# Swapping Residues in an Antibody That Faces a Bacterial Pyridoxamine 5'-Phosphate Oxidase Domain

The target is a bacterial protein containing the pyridoxamine 5'-phosphate oxidase N-terminal domain.

Target sequence: MMNEQVKKILENNLWEAATVCSKGFPNVVPVGFKAVLDDGRLAIGDVFLKQTLENIEANHRIAISAFDPKTTEGYQIKGRADYVTDGPVVEKFKALAEELFHGACTTKGAVIITPEKIVVTTPGPDNKKILPLE

Starting antibody, heavy and light variable domains, each numbered sequentially: VH: QVQLKQSDAELVKPGASVKISCKASGYTVNDIFIHWVKQKPEQGLDWIGYILSDLNMLKYNEKFKDKVTLTADKSSSTASMHLNSLTSEDSAVYFCKRFRDGQDYWGQGTTLTVSS VL: DILMTQSHKFMSTSVGDRVSITCKASQDVSNFFAWYQQKPGRSPKVLIYSASTRATGVPDRFTGSGSGTDFTLTISNVQSEDLTDYFCQQFVHGRPTFGVGTKLELK

Every structure and every verdict on binding here was computed; none has been tested in the laboratory.

## Arginine in place of light Gly94

The first mutant put arginine in place of light Gly94, in the third light-chain loop. Glycine has no side chain, and it only grazed the target's Phe101.

The mutant was predicted to bind worse, so the starting antibody remained the incumbent. Arginine could not be placed with confidence. A long, charged side chain probably had little to gain beside a greasy phenylalanine.

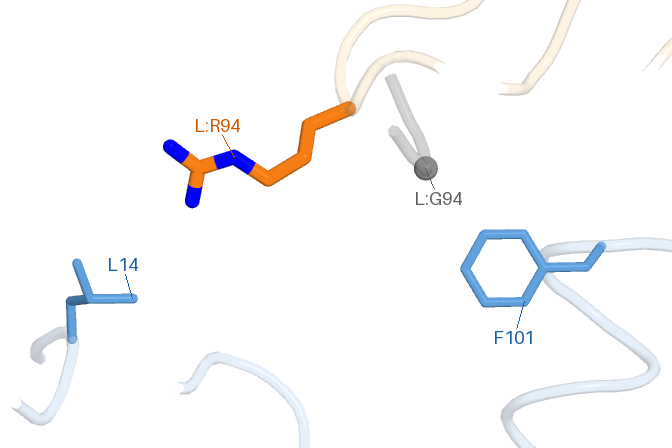
Arginine (orange) in place of light Gly94 (gray), with the target's Leu14 and Phe101 in blue. Each close-up shows one of several predicted models, with close polar atoms joined by dashes; the discussion ignores those that don't recur across predictions.

## Phenylalanine in place of heavy Leu55, threonine in place of light Tyr49

Heavy Leu55, in the second heavy-chain loop, packed against the target's Ala35, Phe93 and Leu96. Light Tyr49, a framework residue, lay against His102. This mutant changed them to phenylalanine and threonine.

It came out ahead in the prediction and became the incumbent. Phe55 gave up Leu96 but touched Lys92 along with Ala35 and Phe93, and neighboring heavy Asp54 formed a salt bridge with Lys92. Thr49 hydrogen-bonded to His102, while light Ser50 lost its own bond there. An aromatic ring probably suits the surface around Phe93, though the two swaps were never separated.

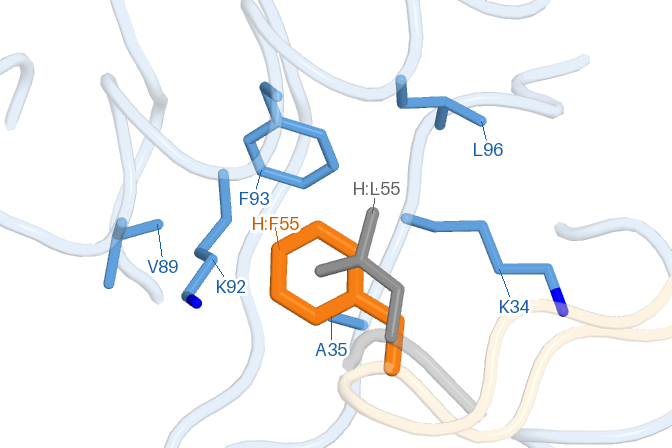
Phenylalanine in place of heavy Leu55, near the target's Ala35, Lys92, Phe93 and Leu96.

## Leucine in place of light Phe91

Light Phe91, in the third light-chain loop, packed on the target's Phe101 and His102. The next mutant replaced it with leucine, a smaller but still nonpolar residue.

This swap was predicted to be beneficial, and it was carried forward. Leu91 kept both contacts. Nearby, the light Ser50 side chain hydrogen-bonded to the backbone of Ala104, while Thr49 lost its bond to His102. Leucine's smaller size may have let the neighbors settle differently, but the contacts explain the gain only loosely.

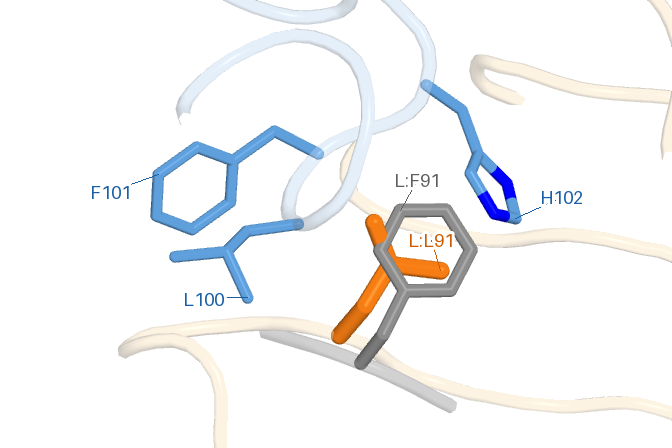
Leucine in place of light Phe91, beside the target's Leu100, Phe101 and His102.

## Aspartate in place of heavy Arg98

Heavy Arg98, in the third heavy-chain loop, held a salt bridge with the target's Glu99. This mutant put aspartate there, reversing the charge.

It scored far below the incumbent and was dropped. Asp98 sat close to Glu99, negative facing negative, so repulsion in place of attraction is the likely reason.

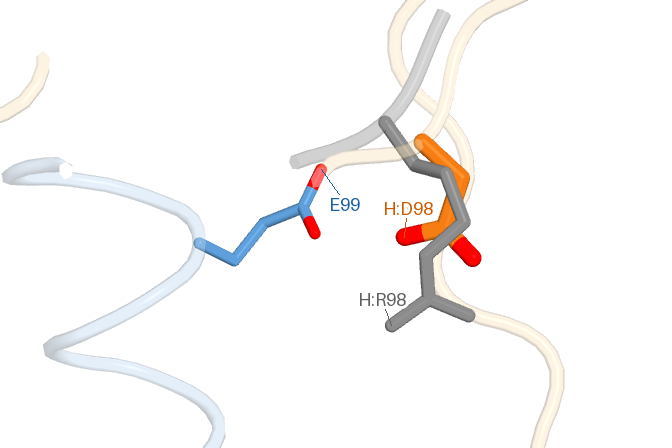
Aspartate in place of heavy Arg98, facing the target's Glu99.

## Tyrosine in place of heavy Leu52

Heavy Leu52, in the second heavy-chain loop, packed on the target's Leu96. Tyrosine took its place in this mutant.

The prediction put it ahead, and it became the incumbent. Tyr52 still packed on Leu96, and its side chain also hydrogen-bonded to the backbone of Lys92. Elsewhere, heavy His35 bonded to the backbone of Glu99, and heavy Arg100 formed a salt bridge with Glu99. Tyrosine probably helped by pairing a greasy ring with a polar group.

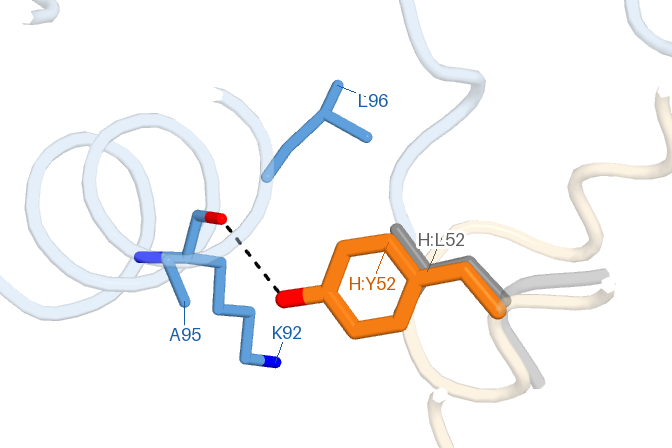
Tyrosine in place of heavy Leu52, near the target's Lys92, Ala95 and Leu96.

## Asparagine in place of heavy Tyr52, isoleucine in place of heavy Phe99

This mutant changed the new Tyr52 to asparagine. It also changed heavy Phe99, in the third heavy-chain loop, to isoleucine. Phe99 packed on the target's Glu98 and His102, and its backbone hydrogen-bonded to Glu99.

The pair was predicted to be strongly deleterious, and the incumbent stood. Asn52 made no steady contact, whereas Ile99 kept its predecessor's contacts and added Glu99. The Arg100 salt bridge also disappeared. Small, polar asparagine probably could not replace tyrosine's packing, but the share owed to each swap is unknown.

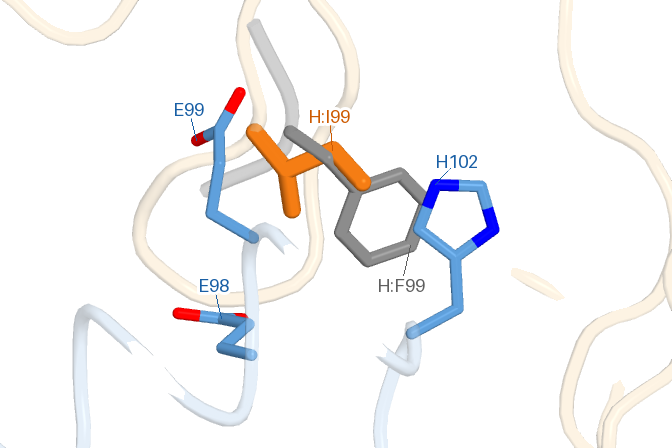
Isoleucine in place of heavy Phe99, beside the target's Glu98, Glu99 and His102.

## Leucine in place of heavy Phe55, tryptophan in place of heavy Phe99

Here leucine returned at heavy 55, where phenylalanine packed on the target's Ala35, Lys92 and Phe93. Tryptophan replaced heavy Phe99, which rested on Glu98 and His102.

The mutant came out behind, and the incumbent was kept. Leu55 touched the same three residues as before. Trp99 gained a hydrogen bond to Glu98, yet three others were lost: the His35 and Arg100 links to Glu99, and the bond from Asp101's backbone to Glu98. The bulkier ring may have disturbed its neighbors, but this pair alone cannot show that.

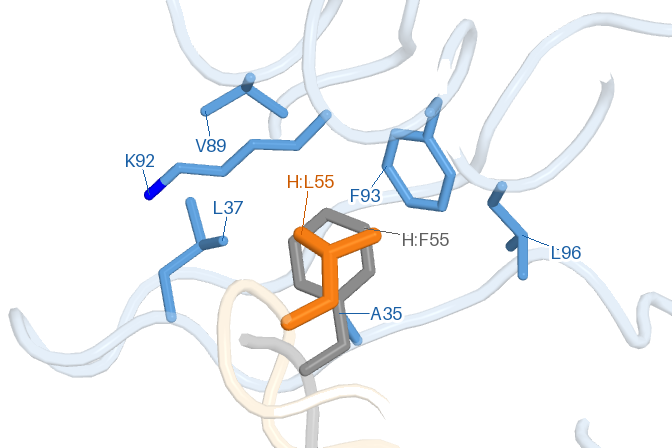
Leucine in place of heavy Phe55, near the target's Ala35, Lys92, Phe93 and Leu96.

## Valine in place of heavy Phe33, histidine in place of heavy Tyr50

Heavy Phe33, in the first heavy-chain loop, packed on the target's Leu96 and Glu99. Heavy Tyr50, at the start of the second, packed on Leu96 and Leu100. Valine and histidine replaced them.

This mutant was predicted to bind worse, leaving the incumbent in place. Both positions lost Leu96; Val33 kept Glu99 and His50 kept Leu100. Hydrogen bonds from His35 and Gly102 went too. Smaller or more polar side chains probably covered the leucines less well.

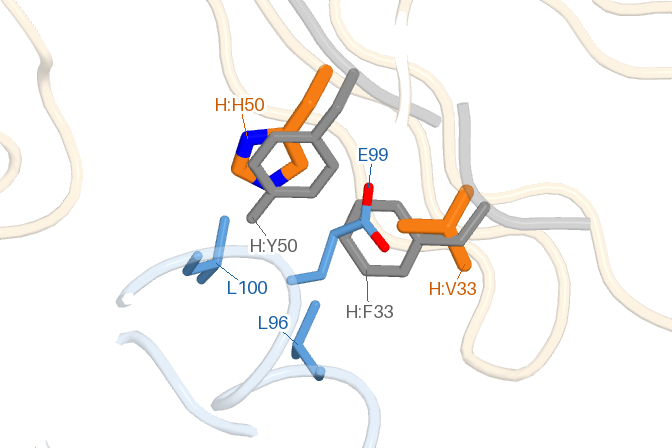
Valine and histidine in place of heavy Phe33 and Tyr50, near the target's Leu96, Glu99 and Leu100.

## Aspartate in place of heavy Phe55, tryptophan in place of light Gly94

Aspartate replaced heavy Phe55, which packed on the target's Ala35, Lys92 and Phe93. Tryptophan replaced light Gly94, which only brushed Leu100 and Phe101.

The mutant scored far below the incumbent, which stayed. Asp55 made a salt bridge with Lys92 but lost Ala35 and Phe93, and Tyr52 lost both its contacts. Trp94 found no steady partner. One new charge pair probably could not repay the lost nonpolar packing, though both swaps may have contributed.

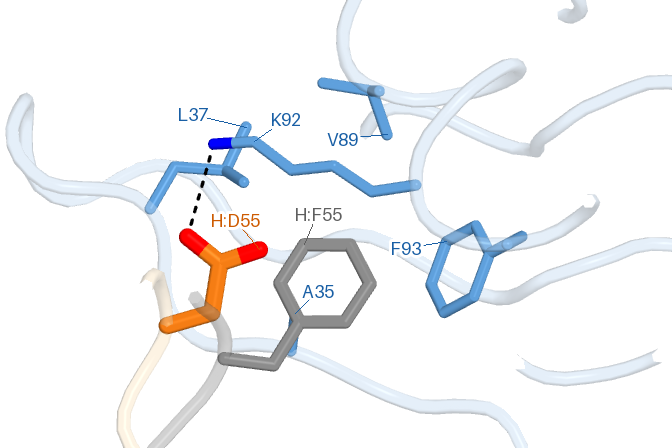
Aspartate in place of heavy Phe55, near the target's Ala35, Lys92 and Phe93.

## Tryptophan in place of heavy Phe99

This mutant carried tryptophan at heavy 99 alone. The incumbent's Phe99 packed on the target's Glu98 and His102, with its backbone bonded to Glu99.

On its own, the swap was predicted to be deleterious and was not kept. Trp99 hydrogen-bonded to Glu98 and also touched Glu99, but the links from His35, Arg100 and Asp101 were lost, as in the earlier pair. The extra bulk probably cost more around it than it gained.

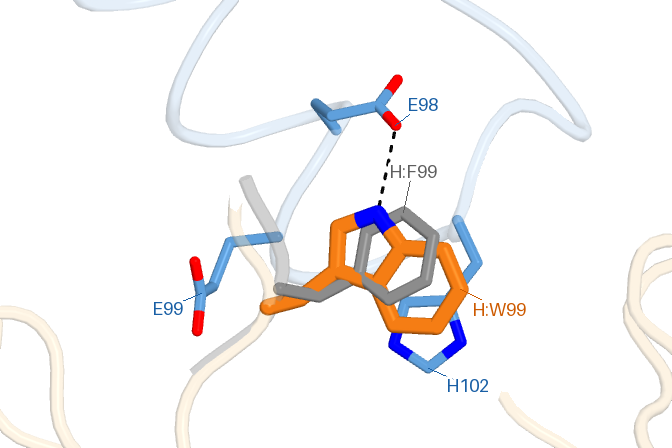
Tryptophan in place of heavy Phe99, beside the target's Glu98, Glu99 and His102.

## Arginine in place of heavy Tyr50, tyrosine in place of heavy Phe99

Heavy Tyr50, packed on the target's Leu96 and Leu100, became arginine. Heavy Phe99, against Glu98 and His102, became tyrosine.

The prediction placed this mutant far behind, so the incumbent held. Arg50 kept only Leu100, while Tyr99 reproduced the contacts of Phe99. His35 lost its bond to Glu99's backbone. A charged side chain probably suits two leucines poorly, but the contacts do not fully account for so large a drop.

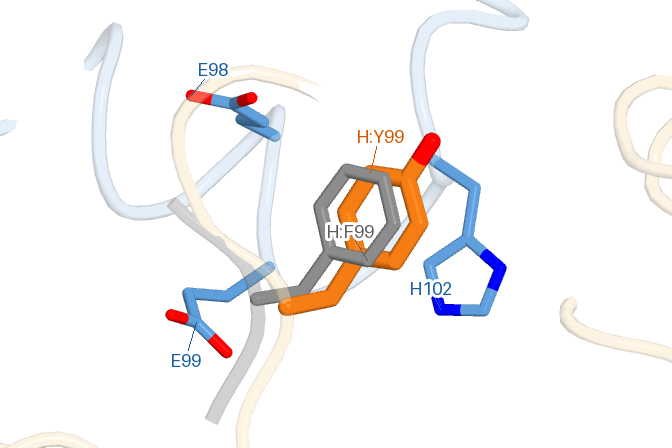
Tyrosine in place of heavy Phe99, beside the target's Glu98, Glu99 and His102.

## Glutamine in place of heavy Phe55, glycine in place of heavy Phe99

This mutant removed two aromatic rings. Glutamine replaced heavy Phe55, which packed on the target's Ala35, Lys92 and Phe93; glycine replaced heavy Phe99, which packed on Glu98 and His102.

It was predicted to bind far worse, and the incumbent remained. Neither new residue could be placed reliably, so there are no contacts to compare. Losing both nonpolar rings at once is the likely reason.

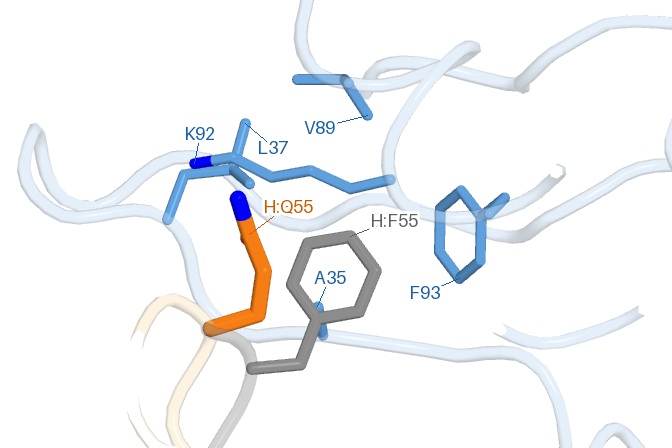
Glutamine in place of heavy Phe55, laid onto the earlier design's pose near the target's Ala35, Lys92 and Phe93.

## Alanine in place of heavy Ile34, lysine in place of heavy Gly102

Heavy Ile34, in the first heavy-chain loop, had no steady contact with the target. Heavy Gly102, in the third, hydrogen-bonded to Glu98 through its backbone. Alanine and lysine replaced them.

The mutant scored above the incumbent and took its place. Ala34 still touched nothing, Lys102 kept the backbone bond, and Phe33 now reached Leu100. Lysine's positive charge may favor this acidic patch, but no side-chain contact confirms it, and the swaps were not tested apart.

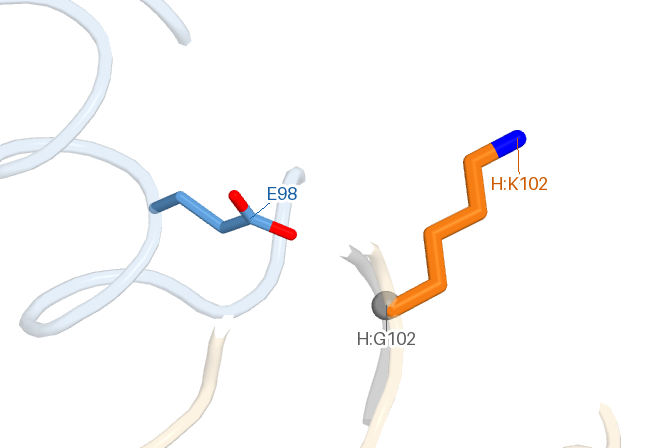
Lysine in place of heavy Gly102, near the target's Glu98.

## Leucine in place of heavy Phe55, tryptophan in place of heavy Phe99, with Ala34 and Lys102 present

The earlier pair was repeated on the new incumbent, where Phe55 still packed on the target's Ala35, Lys92 and Phe93, and Phe99 on Glu98 and His102.

Again the mutant came out behind, and the incumbent stayed. Both new residues kept the old contacts, but the backbones of Asp101 and Lys102 lost their bonds to Glu98. Tryptophan's bulk is again a plausible cause; leucine's part remains unclear.

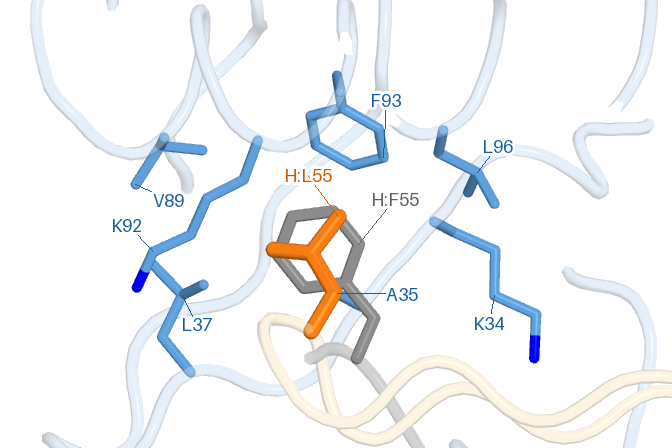
Leucine in place of heavy Phe55 in the later design, near the target's Ala35, Lys92, Phe93 and Leu96.

## Phenylalanine in place of heavy Tyr50, tyrosine in place of heavy Arg98

Phenylalanine replaced heavy Tyr50, which packed on the target's Leu100. Tyrosine replaced heavy Arg98, which held its salt bridge with Glu99.

This mutant was predicted to be worse than the incumbent. Phe50 packed more widely, on Leu96, Glu99 and Leu100, but Tyr98 barely met Glu99, and Arg100 lost its salt bridge as well. The missing positive charge probably outweighed the added packing.

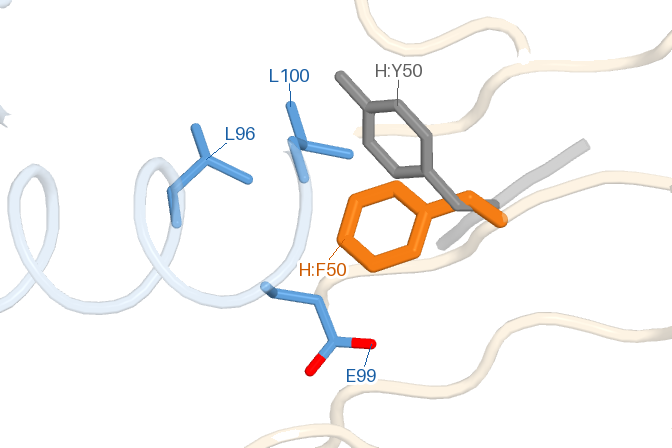
Phenylalanine in place of heavy Tyr50, near the target's Leu96, Glu99 and Leu100.

## The best design

The overall best was therefore the mutant that brought in Ala34 and Lys102. It also carried heavy Tyr52 and Phe55 and light Thr49 and Leu91, and was predicted to bind far better than the starting antibody.

Final antibody, heavy and light variable domains: VH: QVQLKQSDAELVKPGASVKISCKASGYTVNDIFAHWVKQKPEQGLDWIGYIYSDFNMLKYNEKFKDKVTLTADKSSSTASMHLNSLTSEDSAVYFCKRFRDKQDYWGQGTTLTVSS VL: DILMTQSHKFMSTSVGDRVSITCKASQDVSNFFAWYQQKPGRSPKVLITSASTRATGVPDRFTGSGSGTDFTLTISNVQSEDLTDYFCQQLVHGRPTFGVGTKLELK

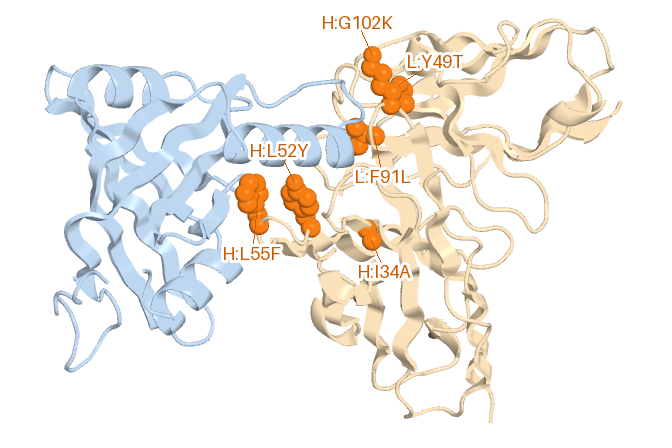
The whole final complex, with the target in pale blue, the antibody in pale orange and the changed side chains as orange spheres.

## What this target wants from a binder

The predictions favor a heavy chain that offers nonpolar surface to one part of the target and positive charge to another.

Around the target's Ala35, Lys92 and Phe93, they favor an aromatic side chain at heavy 55. Aspartate and glutamine fared badly there, though always alongside another swap, and the preference over leucine was never isolated. At heavy 52, tyrosine clearly beat leucine by joining packing on Leu96 to a hydrogen bond with Lys92's backbone.

Near Leu96 and Leu100, heavy Phe33 and Tyr50 are best kept, although their replacements were only tried in pairs.

Glu98 and Glu99 call for positive charge. Arginine at heavy 98 is strongly favored over aspartate, and lysine at heavy 102 may help. Heavy 99 favors phenylalanine: tryptophan was worse even alone, and every other replacement came in a losing pair.

On the light chain, leucine at 91 suits Phe101 and His102, while threonine at 49 is promising but unproven by itself. Position 94 is best left as glycine, since arginine there was predicted to be worse and tryptophan found no steady contact.

Above all, the predictions warn against negative charge facing Glu99, polar side chains where rings pack, and bulk that disturbs neighboring bonds.